# A nanobody against a TFIIB cyclin-like domain protein

A tryptophan ends the target chain, offering a broad aromatic surface beside a polar loop and its neighboring helices. The target is a transcription factor TFIIB cyclin-like domain-containing protein, and the binder is a nanobody.

Target sequence: MYRASDRVDNEAWIELVEKACASLDLDEQTRSTAVDLFLSRAPDDDRGKRVAAAASLYAAGLIRGEERSQSAVADAMDVSRLSVQKRWKPILEDAGFSPPSW

Starting nanobody: EVQLVESGGGLVQPGGSLRLSCAASGFTFSSYFMSWVRQAPGKGLEWVATIGSDSGEIDYVDSVKGRFTISRDNAKKSLYLQMNSLRAEDTAVYYCARGTPWVPRRMYRGQGTLVTVSS

Co-folded model of the target and the binder:
């Protein structure tokens, strides 16, 4: 789904996700899932990457049963809640999940 | 230890109302999504409603939309289900649960409170 060079190219964003996971008290499996989702769909621009990382973190919480609110994730990633809302359902669908309706 | 204690069930006539409560302890309630699930006699568990940790995410099973309202009070570590316009098919044991059931996993839930809707 993504290559090892994608991790190198996005190291700063991966670190941001990891810091956010720590502040949200999320477990290692949720953190790993968030990074994998982000690297699978990372856009080319920095603004888009921050929003994609936030949405990936939100989706990972849902996948792993470590749910956090969109507001909590948005605050941890310094993005708007609306940005998270616009991005997380396609991330779940691409990963093979049927997202909840909210 | 995670504890969830449901209350507020009882016998009610069709068209009536009940308000269920769930008292939570043993975890940081304000950080978790919470759900109501129910089990009708002889049937499996059915998801009823979910509310996010800051009440920002809310959804219901179609059969209860417009009749049931999920809510929470994080200061009191309590989850609620207001049930209006009750029908016979709402008869079930209702459980308070931590998290959402759309991802298969072990779910912490209480012992349940019985709601019987009968004329």
């Amino acid at each position: 789904m993504y290559r090892a060079s994608d991790r190198v190219d996005n190291e700063a964003w991966i670190e941001l996700v990891e810091k956010a996971c720590a502040s949200l008290d999320l477990d290692e499996q949720t953190r790993s899932t968030a990074v994998d989702l982000f690297l699978s769909r990372a856009p080319d621009d920095d603004r888009g990457k921050r929003v994609a990382a936030a949405a990936s973190l939100y989706a990972a919480g849902l996948i792993r049963g470590e749910e956090r609110s969109q507001s909590a994730v948005a605050d941890a990633m310094d993005v708007s809640r609306l940005s998270v809302q616009k991005r997380w359902k396609p991330i779940l669908e691409d990963a093979g999940f049927s997202p909840p309706s909210w | 230890e995670v504890q969830l204690v449901e209350s507020g069930g009882g016998l009610v006539q069709p068209g009536g109302s009940l308000r269920l409560s769930c008292a939570a302890s043993g975890f940081t309630f304000s950080s978790y999504f919470m759900s109501w699930v129910r089990q009708a006699p002889g049937k499996g568990l059915e998801w009823v409603a979910t509310i996010g940790s800051d009440s920002g995410e809310i959804d219901y099973v179609d059969s209860v939309k417009g009749r049931f309202t999920i809510s929470r009070d994080n200061a009191k570590k309590s989850l609620y289900l207001q049930m209006n316009s009750l029908r016979a098919e709402d008869t079930a044991v209702y459980y308070c649960a931590r998290g959402t059931p759309w991802v298969p996993r072990r779910m912490y839930r209480g012992q349940g409170t019985l709601v019987t809707v009968s004329s």

All structures and binding effects here are computed, and only experiments could confirm them. Numbering runs sequentially along each chain, with no antibody scheme.

At the start, the nanobody's Phe33, in binding loop CDR1, lies against the target's Glu67 to Ser69 loop and terminal Trp102. CDR2 supplies hydrogen bonds, while CDR3 meets target Glu67 and rests its own Trp102 on a hydrophobic patch. Each variant makes one nanobody mutation in the incumbent, the best design so far.

## CDR1 and CDR2 around target Ser69

What happens on mutating Phe33 to Arg?

Result: The mutation is predicted to be damaging. The phenyl ring lies against target Glu67, Arg68, Ser69 and Trp102, whereas the arginine variant has no reliable pose. A flexible, charged chain probably replaces that flat surface poorly.

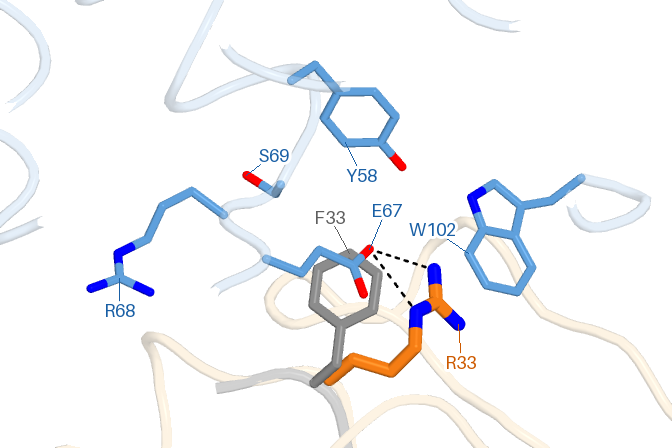
Phe33 to Arg near target Tyr58, Glu67, Arg68, Ser69 and Trp102, with the old side chain gray, the new one orange and target residues blue. Throughout, dashed lines are the polar contacts of just the one model drawn; some don't hold up in repeat predictions, and the text doesn't count them.

How does Ser53 to Arg fare?

Result: This is a predicted loss. Serine only grazes target Ser69, and the variant cannot be placed with confidence. Arginine may be too large for the space beside the loop.

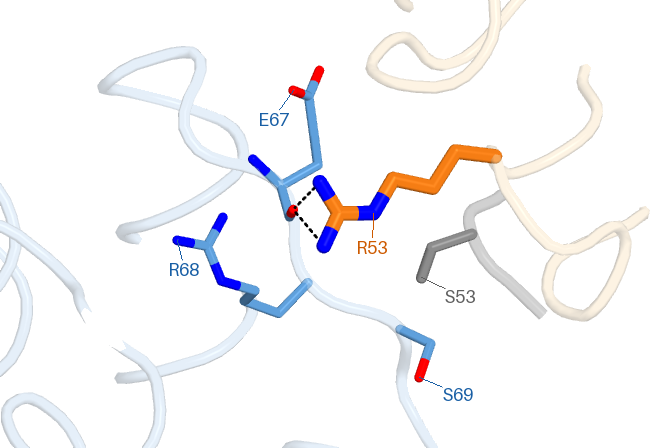
Ser53 to Arg beside target Glu67, Arg68 and Ser69.

What follows from Asp54 to Glu?

Result: A predicted gain makes this variant the incumbent. Aspartate hydrogen-bonds to target Ser69 and Ser71, while the longer glutamate holds no lasting contact. Elsewhere, binder Ser31 gains a backbone hydrogen bond with target Ser69, and binder Tyr32 packs against and hydrogen-bonds to target Arg68. The benefit may therefore come indirectly, through CDR1.

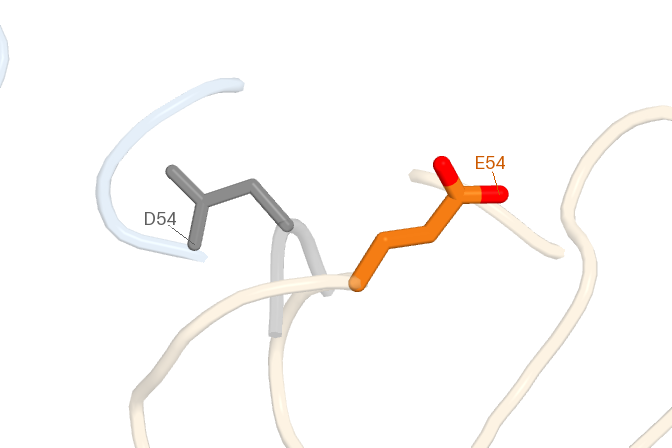
Asp54 to Glu, with the old binder laid onto the new pose and no target residue close enough to draw.

## CDR3 around target Glu67

What does Arg105 to His do?

Result: The model makes this variant far less likely to bind. Arginine forms a salt bridge with target Glu67 and lies against Gly65, hydrogen-bonding to its backbone. Histidine, shorter and mostly neutral, probably cannot do the same, and no dependable pose emerges.

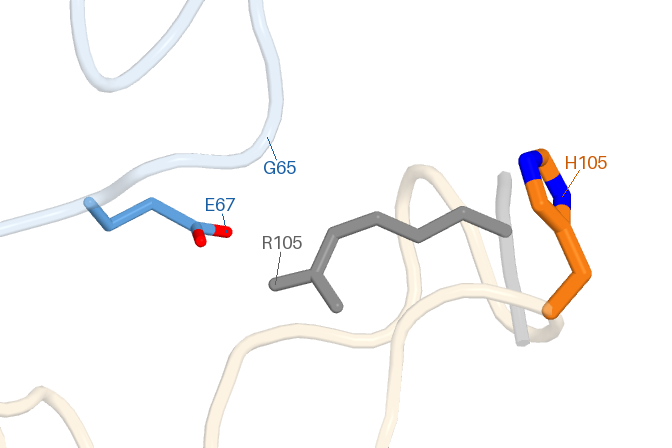
Arg105 to His, laid onto the incumbent's pose, with target Gly65 and Glu67.

How does Thr100 to Ser compare?

Result: It is predicted to be damaging. Threonine hydrogen-bonds to target Glu67 through backbone and side chain, and touches both that residue and target Trp102. Serine keeps the hydroxyl, yet the pose becomes uncertain, suggesting that the methyl group helps with packing or orientation.

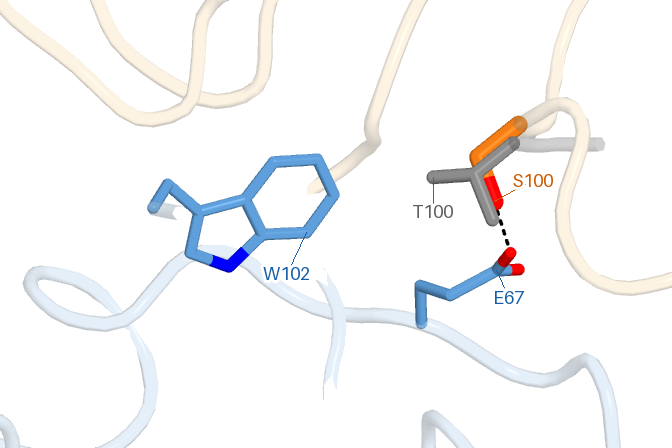
Thr100 to Ser with target Glu67 and Trp102.

What is the effect of Arg105 to Trp?

Result: The predicted loss is large. No trustworthy arrangement replaces arginine's contacts with target Gly65 and Glu67. Bulk apparently cannot stand in for a flexible, positively charged chain.

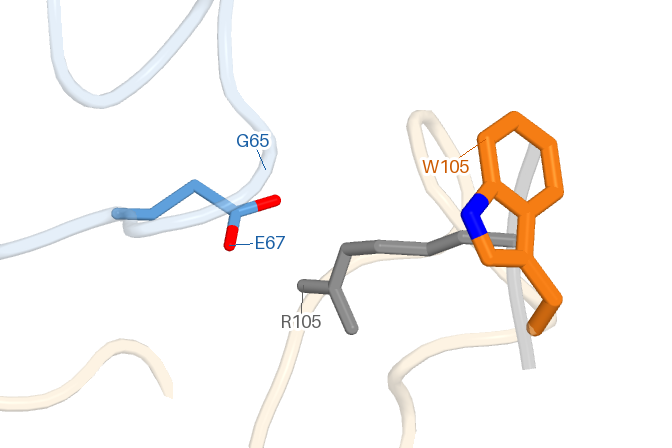
Arg105 to Trp beside target Gly65 and Glu67.

What about Thr100 to Leu?

Result: The variant is less likely to bind, by the model. Leucine keeps the backbone hydrogen bond and packing with target Glu67, but loses the side-chain bond and the contact with target Trp102. Binder Arg105 gains a salt bridge to target Asp27, while binder Trp102 leaves target Leu62 and Phe97. Together with serine, this suggests that the position uses both threonine's hydroxyl and its compact branch.

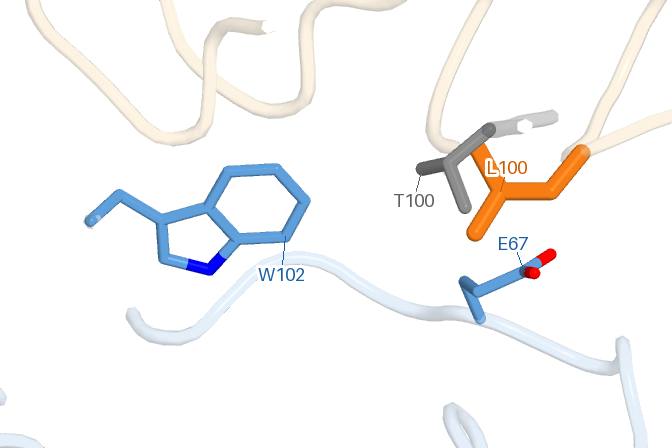
Thr100 to Leu near target Glu67 and Trp102.

What comes of Gly99 to Ser?

Result: It is predicted to be severely damaging. Glycine only brushes target Glu67, so direct contact does little to explain why the variant lacks a reliable pose. The loop may need glycine's small size or backbone freedom.

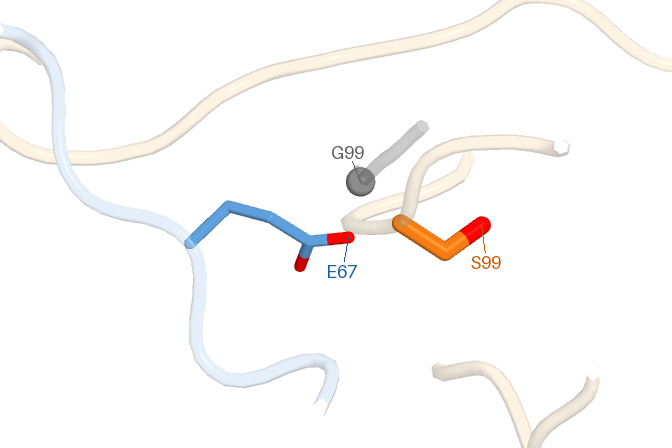
Gly99 to Ser beside target Glu67.

And Gly99 to Arg?

Result: This too is a large predicted loss. Arginine could in principle pair with target Glu67, which glycine scarcely reaches, but the model finds no convincing complex. Limited room or backbone strain would fit both mutations here.

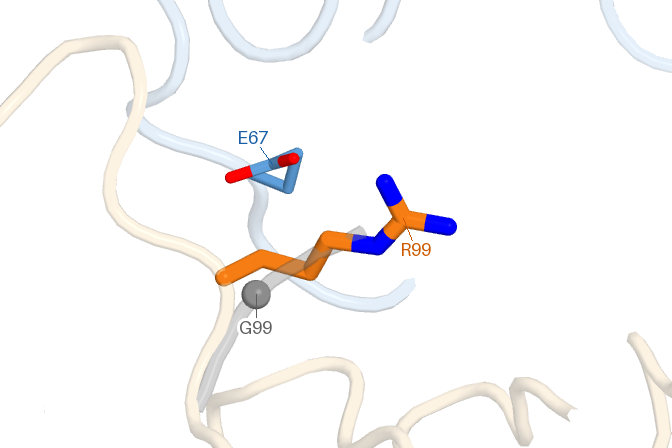
Gly99 to Arg, laid onto the incumbent's pose, with target Glu67.

Where does Arg105 to Gln rank?

Result: Binding is far less likely, by the model. Glutamine can donate hydrogen bonds, as arginine does to target Gly65, but cannot form the salt bridge with Glu67, and the pose is unresolved. All three replacements point to a need for arginine's charge and reach.

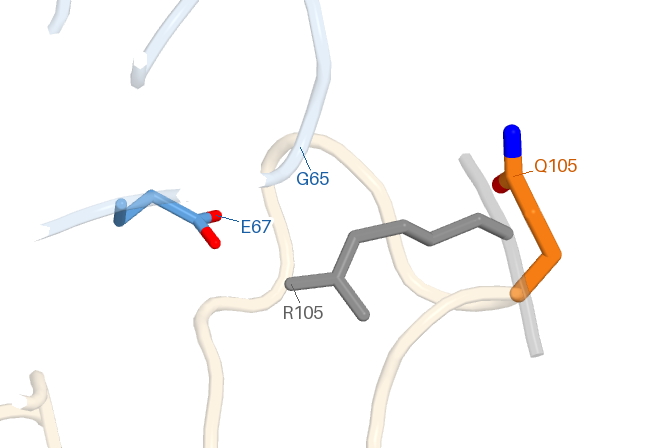
Arg105 to Gln near target Gly65 and Glu67.

## The target loop and its flanking helices

How does the design respond to Phe33 to Asn?

Result: A large predicted loss follows. In the incumbent, the ring touches target Tyr58, Glu67, Arg68, Ser69 and Trp102. A small amide probably cannot cover that surface, and the variant has no dependable placement.

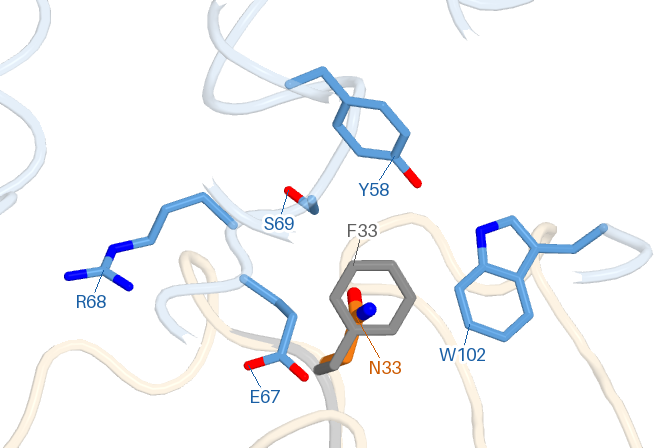
Phe33 to Asn, laid onto the incumbent's pose, among target Tyr58, Glu67, Arg68, Ser69 and Trp102.

What happens with Gly56 to Asp?

Result: The mutation is predicted to be highly damaging. Glycine has no steady partner on the target and the variant's pose is uncertain, so contacts give no explanation. Aspartate might distort the CDR2 turn or repel the binder's own Glu54 and Glu57.

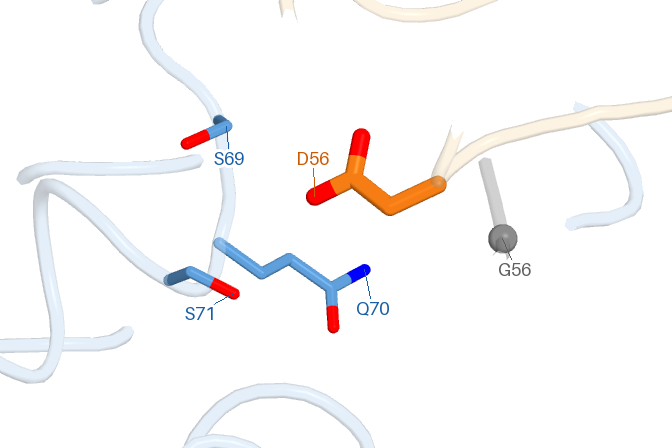
Gly56 to Asp near target Ser69, Gln70 and Ser71.

How does Val103 to Tyr fare?

Result: It is a predicted loss. Valine makes a compact hydrophobic contact with target Ile63, while tyrosine yields no reliable complex. The larger ring may not fit against this helix.

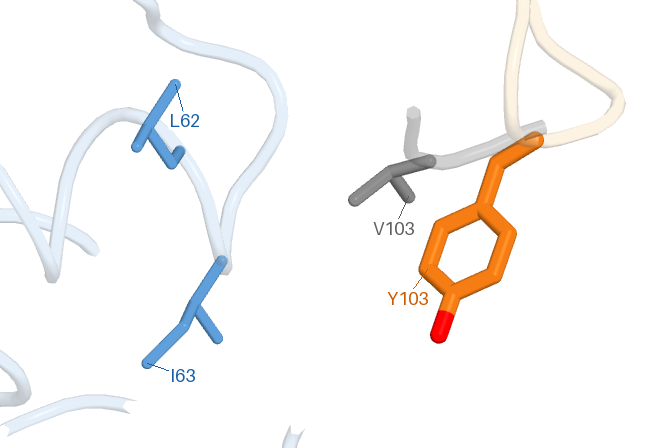
Val103 to Tyr, laid onto the incumbent's pose, with target Leu62 and Ile63.

What does Phe33 to Asp do?

Result: By the model, the variant is far less likely to bind. The ring's packing against the target loop, Tyr58 and Trp102 gives way to an uncertain pose. Aspartate offers little surface and may also repel target Glu67.

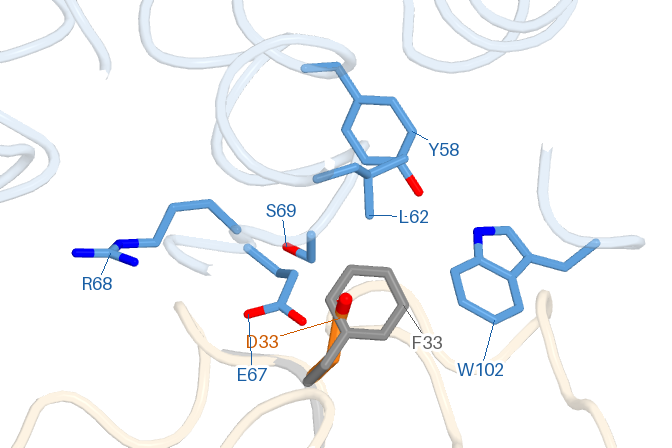
Phe33 to Asp, laid onto the incumbent's pose, among target Tyr58, Leu62, Glu67, Arg68, Ser69 and Trp102.

What follows from Thr100 to Glu?

Result: The predicted loss is large. Threonine bonds to target Glu67 and touches target Trp102, but the glutamate variant cannot be placed reliably. Swapping a hydrogen-bond donor for a longer acid probably sets like charges against each other.

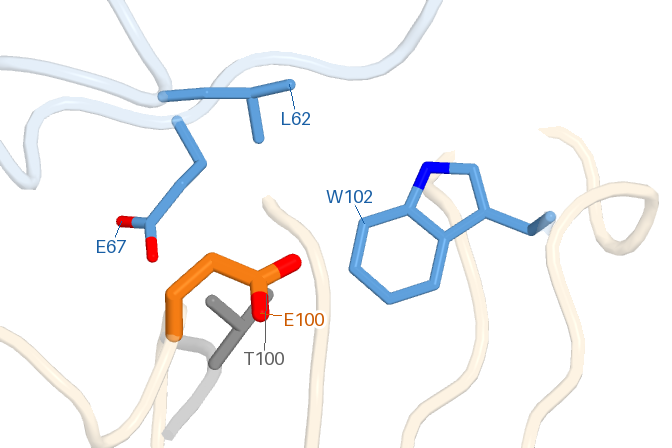
Thr100 to Glu, laid onto the incumbent's pose, with target Leu62, Glu67 and Trp102.

What comes of Phe33 to Trp?

Result: It is predicted to be strongly advantageous, and the variant becomes the incumbent. The pose shifts. In place of phenylalanine's contacts, tryptophan packs against target Trp88, hydrogen-bonds to Tyr58 and bonds through its backbone to Glu67. Indole probably suits this site because it combines a broad ring with a hydrogen-bond donor.

The neighbors change partners too. Binder Ser31 trades its bond with target Ser69 for packing against Arg68, binder Tyr32 moves from target Arg68 to Glu67, and binder Glu54 gains a hydrogen bond to the backbone of target Gln70.

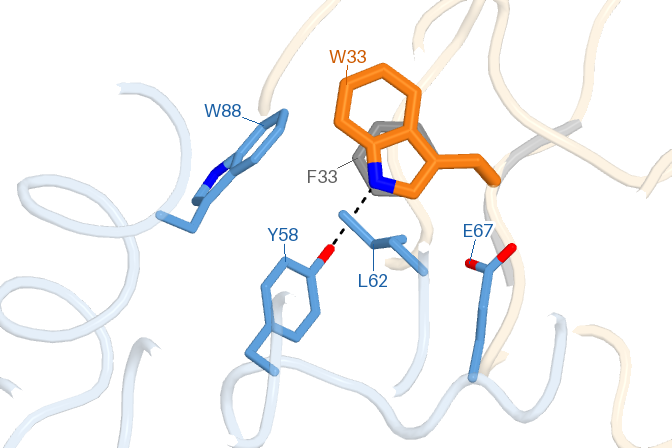
Phe33 to Trp, with the old binder laid onto the new pose, among target Tyr58, Leu62, Glu67 and Trp88.

## CDR2 between target Gln70 and Trp102

What is the effect of Gly52 to Asn?

Result: This is a predicted gain, carried forward as the new incumbent. Glycine has no lasting target contact, and asparagine only skims Gln70. However, binder Glu57 gains hydrogen bonds to target Gln70 and Trp88 and packs against Gln85. Asparagine may act by positioning the rest of CDR2.

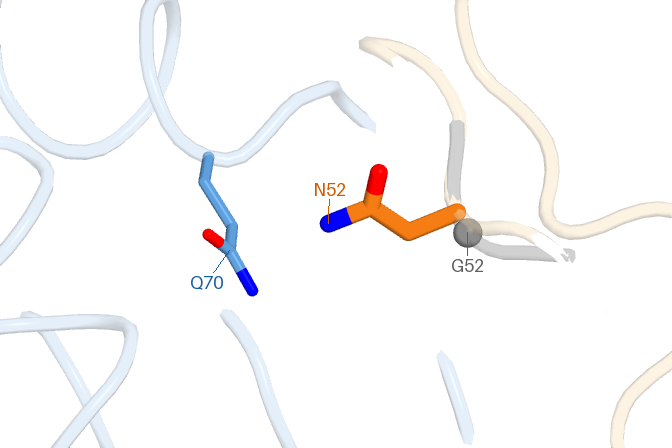
Gly52 to Asn beside target Gln70.

How does Asp59 to Ser compare?

Result: It is predicted to be damaging. Serine packs against target Trp102, which aspartate now hardly reaches. That added contact does not explain the loss.

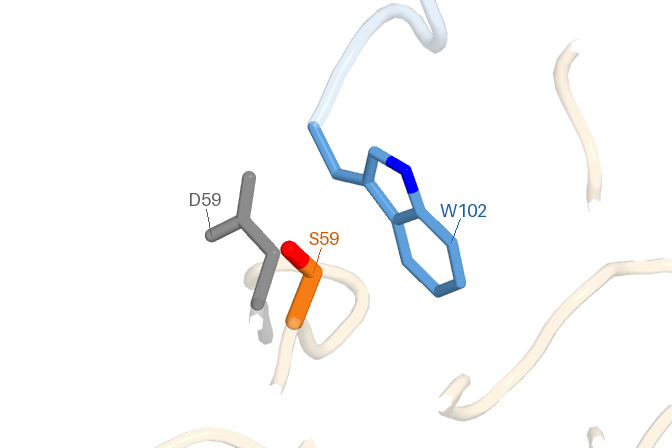
Asp59 to Ser beside target Trp102.

What happens with Ser53 to Thr?

Result: The model makes binding far less likely. Serine lightly touches target Ser69 and Gln70, while threonine presses against Ser69. Binder Glu54 gains contact with target Arg81, and binder Arg105 bonds to target Leu62 and Glu67, but binder Arg106 loses its contacts with target Ile63 and Arg64. As with arginine at this position, extra bulk may disturb how the nanobody sits.

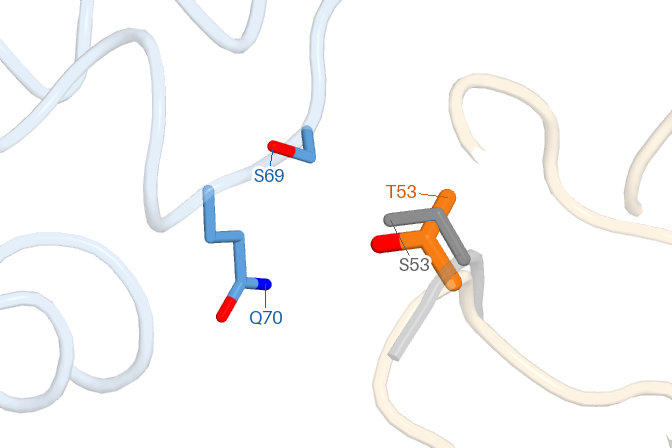
Ser53 to Thr near target Ser69 and Gln70.

## The whole interface

The best design combines Asp54 to Glu, Phe33 to Trp and Gly52 to Asn. It has a confidently predicted interface and, by the model, is far more likely to bind than the start.

Final nanobody: EVQLVESGGGLVQPGGSLRLSCAASGFTFSSYWMSWVRQAPGKGLEWVATINSESGEIDYVDSVKGRFTISRDNAKKSLYLQMNSLRAEDTAVYYCARGTPWVPRRMYRGQGTLVTVSS

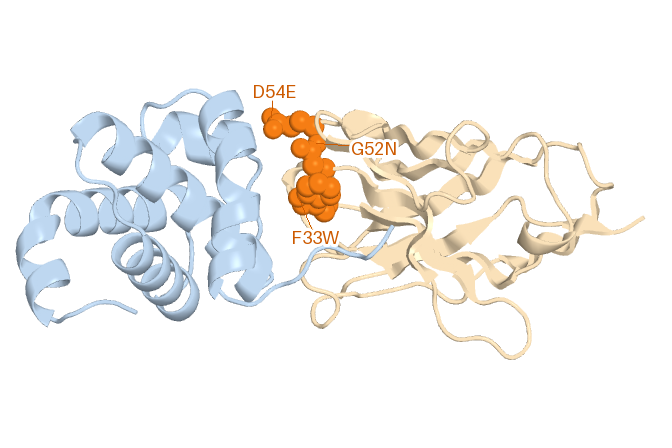
The final complex, with the target pale blue, the binder pale orange and side chains that differ from the start as orange spheres.

The predictions favor an aromatic residue at binder position 33, best of those tried a tryptophan that reaches target Tyr58 and Trp88. In CDR3, binder Trp102 lies along target Trp88, Lys89, Leu92 and Glu93, and compact Val103 meets target Leu62, Ile63 and Phe97. Binder Trp47, Thr50, Val61 and Pro101 surround the target's terminal tryptophan.

In CDR2, they favor Asn52, a small Ser53 and Asp59, with Glu54 hydrogen-bonding to target Ser71 and Glu57 forming a salt bridge with target Lys89. They also favor keeping binder Thr100 and Arg105, although both are tested only before the pose shifts and neither is a main contact afterward.

The changes to avoid, by these predictions, are small polar or charged residues at binder position 33, extra bulk at 53 or 103, an acid at 100, and replacement of Gly56 or Gly99, which appear to matter despite making little or no contact with the target.